# Sequence changes in a minibinder against a Bro-N domain-containing protein

The target is a Bro-N domain-containing protein.

Target sequence: MNELQTFSNSEFGAIRTIMIEEAPWFVGKDVATALGYKDTADAISRHVDIEDKRLVKVGEIPTLKTGNFGAHIINESGLYSLILSSKLPNAKKFKR

Starting binder sequence: SLEEKFEKLVKEINELIDEIERVAEEKEKTLSRAVRIRLGPIVNIFRDLLDEIKSFDEEQRYRAALIIYFVLSNILKEVESQ

Here is the predicted structure of the unmutated complex.
Amino acid sequence: MNELQTFSNSEFGAIRTIMIEEAPWFVGKDVATALGYKDTADAISRHVDIEDKRLVKVGEIPTLKTGNFGAHIINESGLYSLILSSKLPNAKKFKR
Amino acid sequence: SLEEKFEKLVKEINELIDEIERVAEEKEKTLSRAVRIRLGPIVNIFRDLLDEIKSFDEEQRYRAALIIYFVLSNILKEVESQ
Repeated sequence: MNELQTFSNSEFGAIRTIMIEEAPWFVGKDVATALGYKDTADAISRHVDIEDKRLVKVGEIPTLKTGNFGAHIINESGLYSLILSSKLPNAKKFKR
Repeated sequence: SLEEKFEKLVKEINELIDEIERVAEEKEKTLSRAVRIRLGPIVNIFRDLLDEIKSFDEEQRYRAALIIYFVLSNILKEVESQ
């Protein structure tokens, strides 16, 4: 049975967390949003290795509200990757 | 000040890491094998990450530290529940 827990803070919003097979998984969009990524789906695609993320389809976890396309969850290693890569939130902005 | 908030949070994170290690030692006999194998490496990874984020700009390092605190808080709850 997968329990959904939400950790909230007024300064970073909310991060939904679910335990799967005795390990925590985090809603990737929530983590990326808290880190200030502008395009959260792109951030997960570029920075989280395939073994560190999973797509939860709509309705697959009843307590996890997803959009029609589902939601990516990431493990602790994926969360580490998103934090590390967030060092350069404007790194692709170049002056002319 | 954002710098003061960050330094306070770093102190709290270090205290949280110490508490995780202390409780894990106390619960040595009751920790599941899966948790025991994962715990050491994960704590070390986040300890290193805490050092890495010090070079981020002020706002970003504070955001990162908040998330690190959240993750470690959940680890402590997991260990305490064993």

All structures and all shifts in binding described here are computed predictions, unconfirmed by measurement.

## Trial 1

The change p.Arg63Val + p.Ile67Trp is predicted to impair binding severely, so the starting design remains the parent sequence, the best design so far. In the parent's third helix, Arg63 hydrogen-bonds to the backbone of target Ala34, and Ile67 sits among target Ile15, Ala34, Leu35, Leu79 and Ile83. The variant cannot be placed reliably on the target. Tryptophan may be too large for this hydrophobic pocket, although the loss of arginine could also contribute.

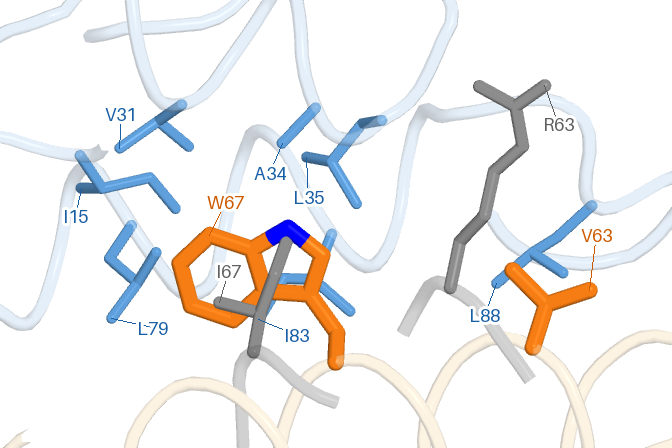
Close-up of p.Arg63Val + p.Ile67Trp, with old side chains in gray, new ones in orange and target residues, including Ala34, Leu35 and Ile83, in blue. Throughout, dashed lines are the polar contacts of just the one model drawn; the discussion ignores those that don't recur across predictions.

## Trial 2

With p.Leu49Val + p.Tyr62Val, predicted affinity decreases, and the pair is dropped. In the binder's second helix, Val49 keeps leucine's contact with target Tyr80 but no longer reaches Ile83. Binder Val62 only grazes target Glu11, to which tyrosine hydrogen-bonds. Either shortened side chain could account for the decline.

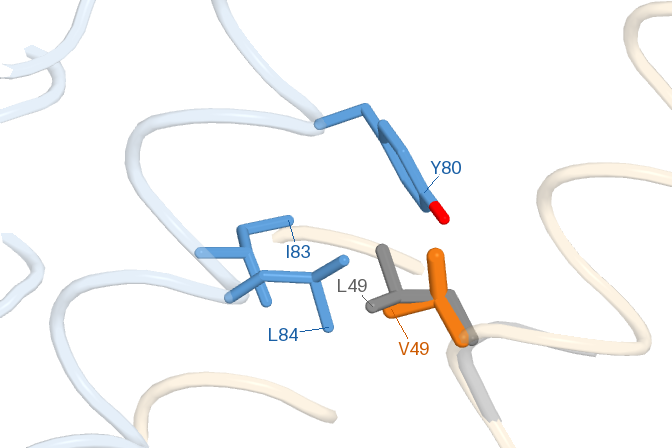
The p.Leu49Val site with target Tyr80, Ile83 and Leu84.

## Trial 3

The single change p.Gln60Arg is expected to reduce affinity greatly and is discarded. Binder Gln60, in the third helix, hydrogen-bonds to target Ser86 and the Leu35 backbone. Arginine instead bonds to the Ser86 backbone and rests against target Pro89. The shorter, neutral amide appears better suited to bridging Leu35 and Ser86.

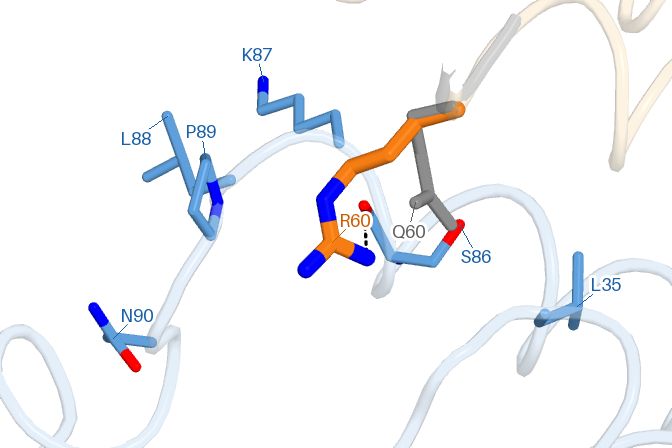
The p.Gln60Arg site with target Leu35, Ser86 and Pro89.

## Trial 4

The variant p.Arg38Glu + p.Ile45Glu is far inferior by the score and is not kept. In the parent's second helix, Arg38 forms a salt bridge with target Glu76 and a hydrogen bond to the Glu22 backbone, while Ile45 lies against target Tyr80. No dependable bound arrangement emerges for the variant. Repulsion from the target's glutamates is a plausible cause.

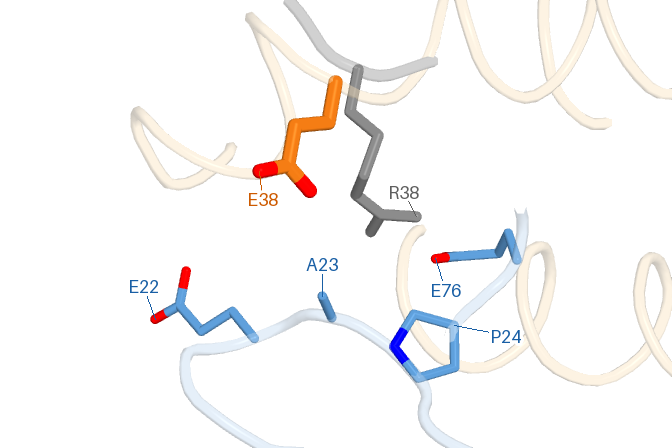
View of p.Arg38Glu with target Glu22, Ala23 and Glu76.

## Trial 5

Predicted affinity decreases sharply with p.Arg63Gly + p.Ile67Phe, and the parent sequence stands. Binder Phe67 keeps isoleucine's partners and adds target Val31, while Gly63 loses the bond to target Ala34. The binder shifts, breaking polar links from its Arg38 to target Glu22 and Glu76 and from its Ser55 to target Lys87. As in trial 1, added bulk at position 67 cannot be separated from the removal of Arg63.

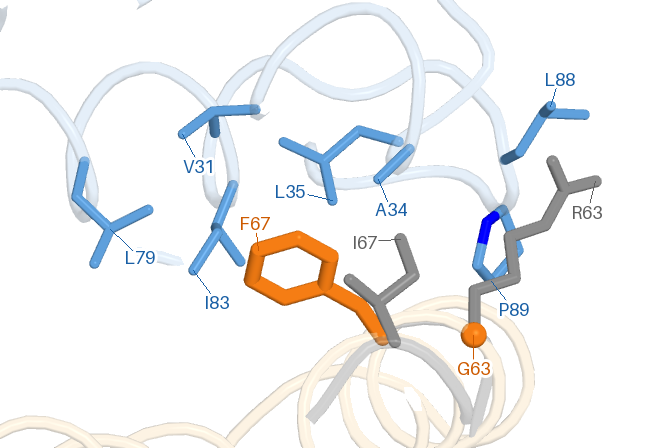
View of p.Arg63Gly + p.Ile67Phe, the old binder overlaid on the new pose, with target Val31, Ala34 and Leu35.

## Trial 6

The change p.Asn74Ala + p.Ile75Arg is predicted to improve binding, and the variant becomes the parent sequence. Both original residues, in the third helix, make only marginal contact with the target. Now Ala74 fits against target Pro24 and Phe26, and Arg75 takes over the salt bridge to target Glu76 from binder Arg38. Closer nonpolar packing, a better placed positive charge, or both may explain the gain.

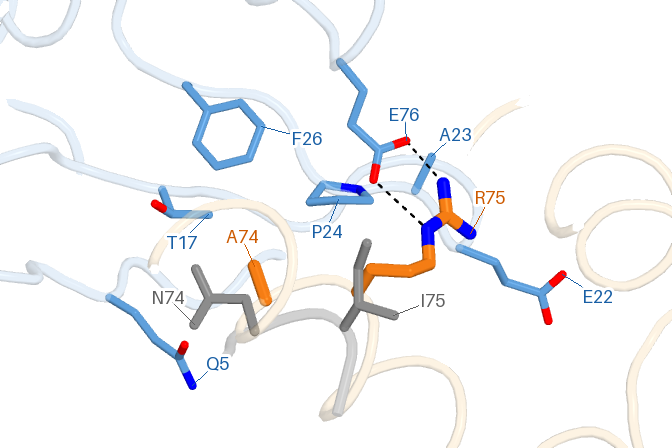
Close-up of p.Asn74Ala + p.Ile75Arg with target Pro24, Phe26 and Glu76.

## Trial 7

Against the new parent sequence, p.Val35Leu + p.Arg75Gln is inferior by the score and is set aside. Binder Leu35 loses valine's contact with target Glu22, and Gln75 gives up the salt bridge to target Glu76. Binder Ala74 also leaves target Pro24 and Phe26. Although binder Arg38 regains its earlier contacts, these apparently do not compensate.

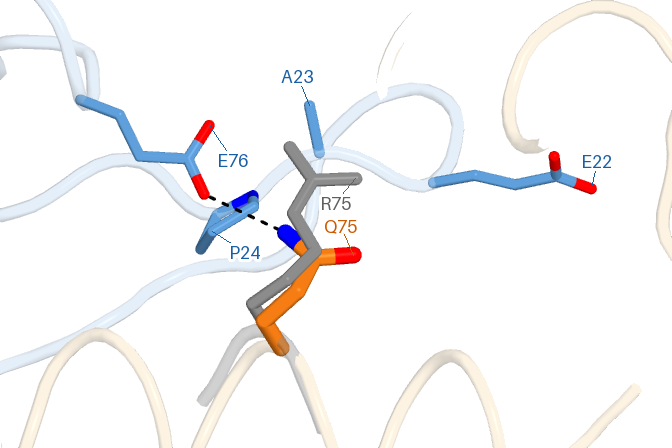
The p.Arg75Gln site with target Pro24 and Glu76.

## Trial 8

The pair p.Ile42Gln + p.Lys77Arg is expected to reduce affinity and is not adopted. Binder Gln42 adds a hydrogen bond to target Glu76, and Arg77 reaches target Phe7, whereas lysine only skims target Gln5. However, binder Ile67, Val71 and Ala74 lose contact with target Ile83, Leu79 and Pro24, respectively. The lost nonpolar packing may outweigh the additions.

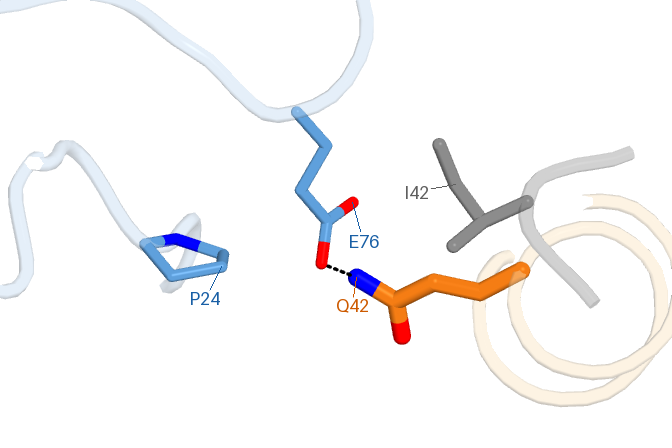
The p.Ile42Gln site with target Pro24 and Glu76.

## Trial 9

Predicted affinity is essentially unchanged by p.Tyr62Arg, so tyrosine stays. Packing of binder Tyr62 against target Glu11 gives way to a salt bridge. On this target loop, the charge pair seems worth about as much as the ring contact.

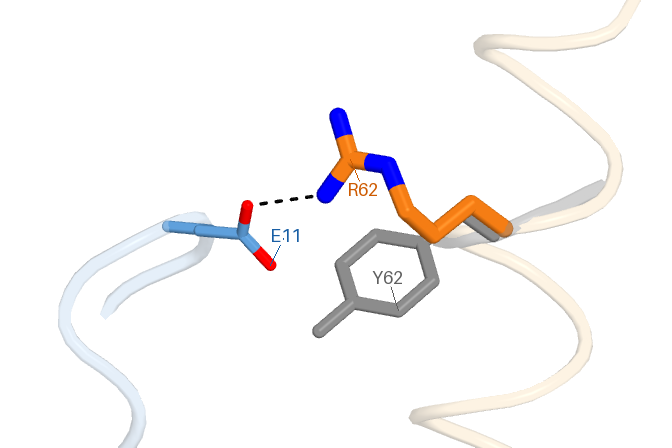
View of p.Tyr62Arg with target Glu11.

## Trial 10

The change p.Phe56Glu is predicted to impair binding and is dropped. From a binder loop, Phe56 covers Ile83, Leu84 and Lys87 on a target helix. Glutamate touches only Lys87, without forming a salt bridge, and binder Gln60 loses its hydrogen bonds. Despite the lysine, this patch appears to prefer a hydrophobic partner.

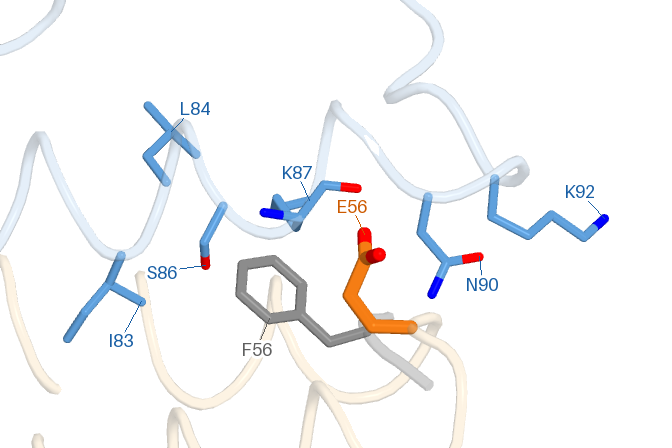
Close-up of p.Phe56Glu with target Ile83, Leu84 and Lys87.

## Trial 11

With p.Tyr62Phe + p.Ala64Phe, predicted affinity decreases steeply, and neither change is kept. Binder Phe62 still meets target Glu11, and Phe64 presses on target Leu35 and Ile83, which alanine scarcely reaches. Meanwhile, binder Glu52, Phe56 and Gln60 lose contacts with target Leu84, Ile83 and Leu35, respectively. The new ring at position 64 may crowd its neighbours, but it is not tested alone.

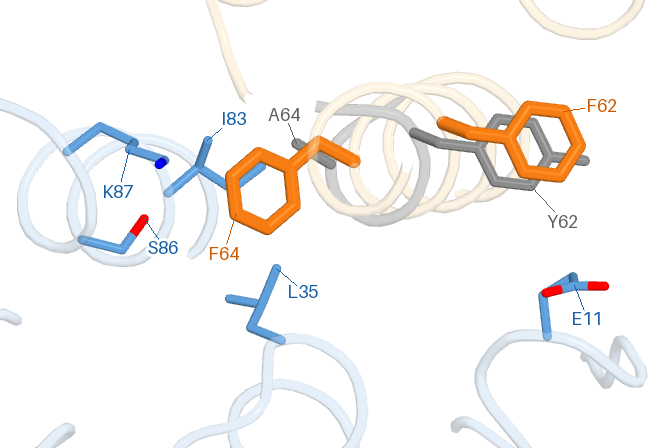
View of p.Tyr62Phe + p.Ala64Phe with target Glu11, Leu35 and Ile83.

## Trial 12

The variant p.Ala74Gly is comparable to the parent sequence by the score, and alanine is retained. Glycine gives up the packing against target Pro24 and Phe26, while binder Val71 gains contact with target Glu76. The alanine methyl group thus seems dispensable, suggesting that the gain in trial 6 owes more to Arg75 or to removing asparagine.

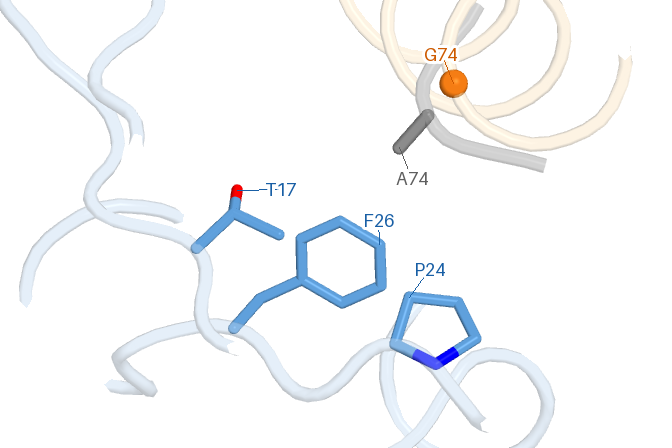
The p.Ala74Gly site with target Thr17, Pro24 and Phe26.

## Trial 13

The combination p.Phe56Ser + p.Asp57Glu is expected to reduce affinity and is discarded. Serine loses the ring's packing against target Ile83, Leu84 and Lys87, and binder Glu57 finds no lasting partner. A new salt bridge from binder Glu52 to target Lys87 apparently cannot make up the difference, consistent with trial 10.

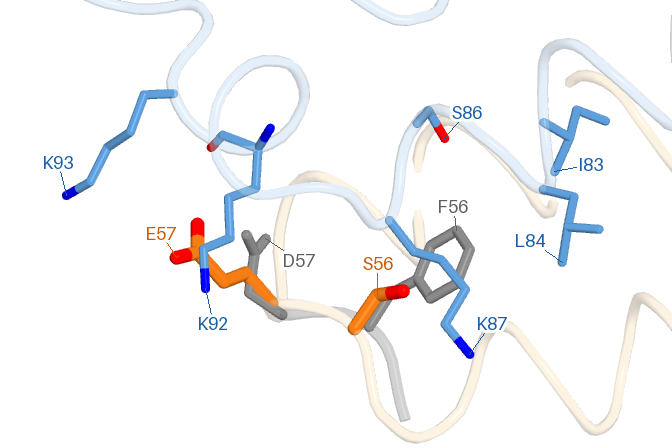
Close-up of p.Phe56Ser + p.Asp57Glu with target Ile83, Leu84 and Lys87.

## Trial 14

With p.Leu66Val, predicted affinity increases, and the change joins the parent sequence. In the third helix, valine keeps leucine's contact with target Phe12 and adds target Asn9. Binder Tyr62 now also meets Phe12, and binder Arg63 engages target Leu35 and the Ala34 backbone. The shorter side chain may let this part of the helix settle closer.

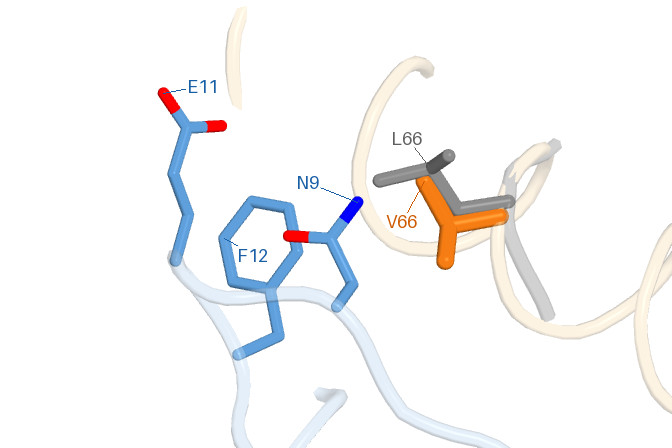
The p.Leu66Val site with target Asn9, Glu11 and Phe12.

## Trial 15

The variant p.Glu52Lys + p.Glu78Trp is inferior to the updated parent sequence by the score and is dropped. Binder Lys52 stays against target Leu84 and adds a hydrogen bond to target Tyr80. Binder Trp78 removes a negative charge near target Glu22 and adds contact with target Ala23. These seemingly favorable contacts do not explain the result.

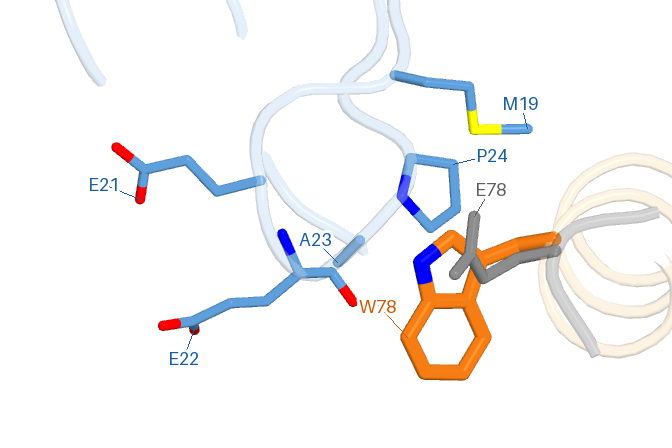
View of p.Glu78Trp with target Met19, Glu22 and Ala23.

## Trial 16

On its own, p.Glu78Trp is also predicted to impair binding, so glutamate stays. Tryptophan touches target Met19 and Glu22, as glutamate does, but without the like-charge pairing. This change could account for the decline in trial 15, although the contacts again offer no reason.

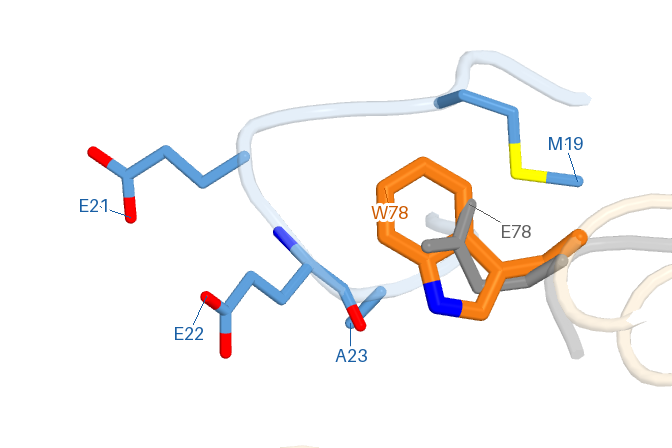
Close-up of p.Glu78Trp with target Met19, Glu21 and Glu22.

## Trial 17

The pair p.Ile45Lys + p.Glu52Lys leaves predicted affinity about level and is not carried forward. Binder Lys45 preserves contact with target Tyr80 and adds Ser77, while binder Lys52 remains against target Leu84. The aliphatic portion of lysine probably substitutes for the original packing at both second-helix positions.

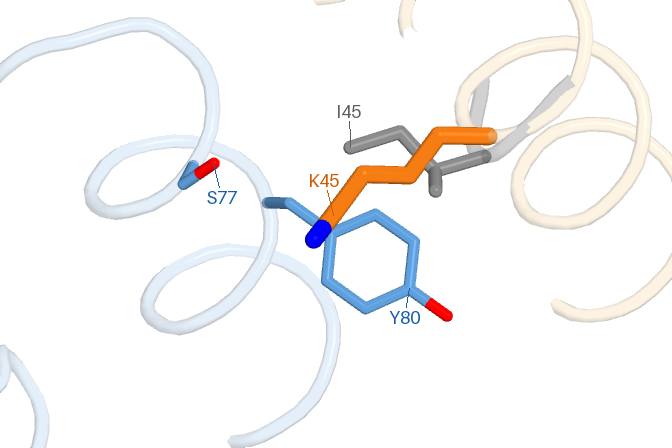
The p.Ile45Lys site with target Ser77 and Tyr80.

## Trial 18

Alone, p.Glu52Lys has no appreciable effect on predicted affinity, and the parent sequence stands. Contact with target Leu84 persists, and binder Asp48 gains a hydrogen bond to target Tyr80. Position 52 appears to accept either charge, which further implicates tryptophan in trial 15.

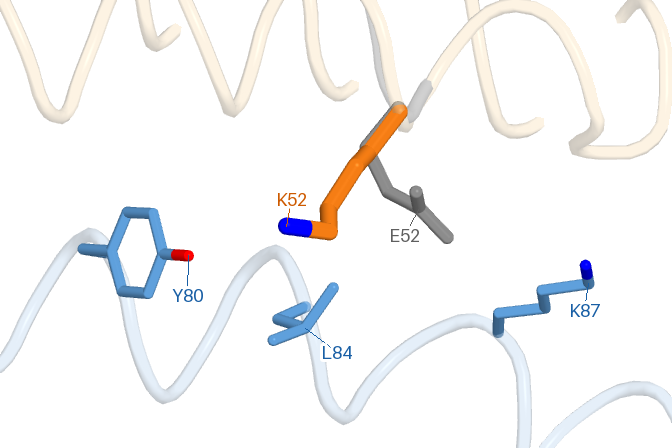
The p.Glu52Lys site with target Tyr80, Leu84 and Lys87.

## Final design and target preferences

The best design carries p.Leu66Val + p.Asn74Ala + p.Ile75Arg. It is far superior to the starting design by the score, and its interface is predicted with confidence.

Final binder sequence: SLEEKFEKLVKEINELIDEIERVAEEKEKTLSRAVRIRLGPIVNIFRDLLDEIKSFDEEQRYRAAVIIYFVLSARLKEVESQ

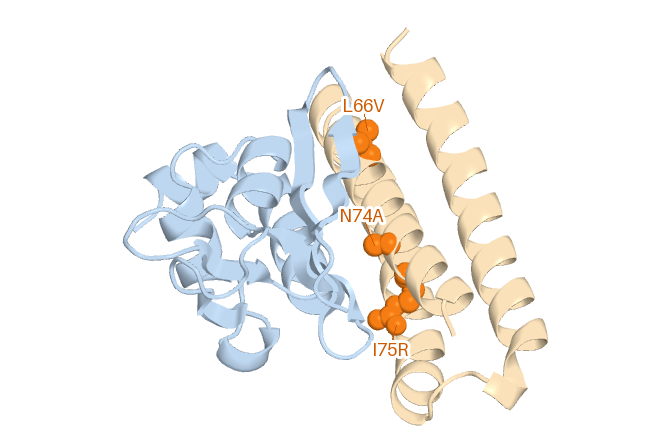
The final complex, with the target in pale blue, the binder in pale orange and side chains that differ from the start as orange spheres.

The predictions favor a closely fitted hydrophobic centre. Binder Phe46, Leu49 and Phe56 cover the target helix running through Leu79, Tyr80 and Ile83, with the evidence for a large nonpolar side chain clearest at position 56. Binder Ile67 fills the pocket around target Leu35, while Phe70 and Val71 meet the target's strands. Compact residues are favored nearby: valine at binder position 66 beside target Phe12, and alanine or glycine at 74.

Around this centre, the predictions favor binder Gln60 bridging target Leu35 and Ser86, and designs that pair binder Arg75 with target Glu76. Binder position 62 tolerates arginine, and positions 45 and 52 tolerate lysine.

The binder changes to avoid, as modelled, are arginine at 60, polar residues at 56 and tryptophan at 78. Aromatic bulk at 64 or 67, removal of Arg63 and acidic residues at 38 and 45 are also suspect, although each is tested only within a pair. Added contacts often accompany lower predicted affinity, so preserving the existing fit appears to matter more than enlarging the interface.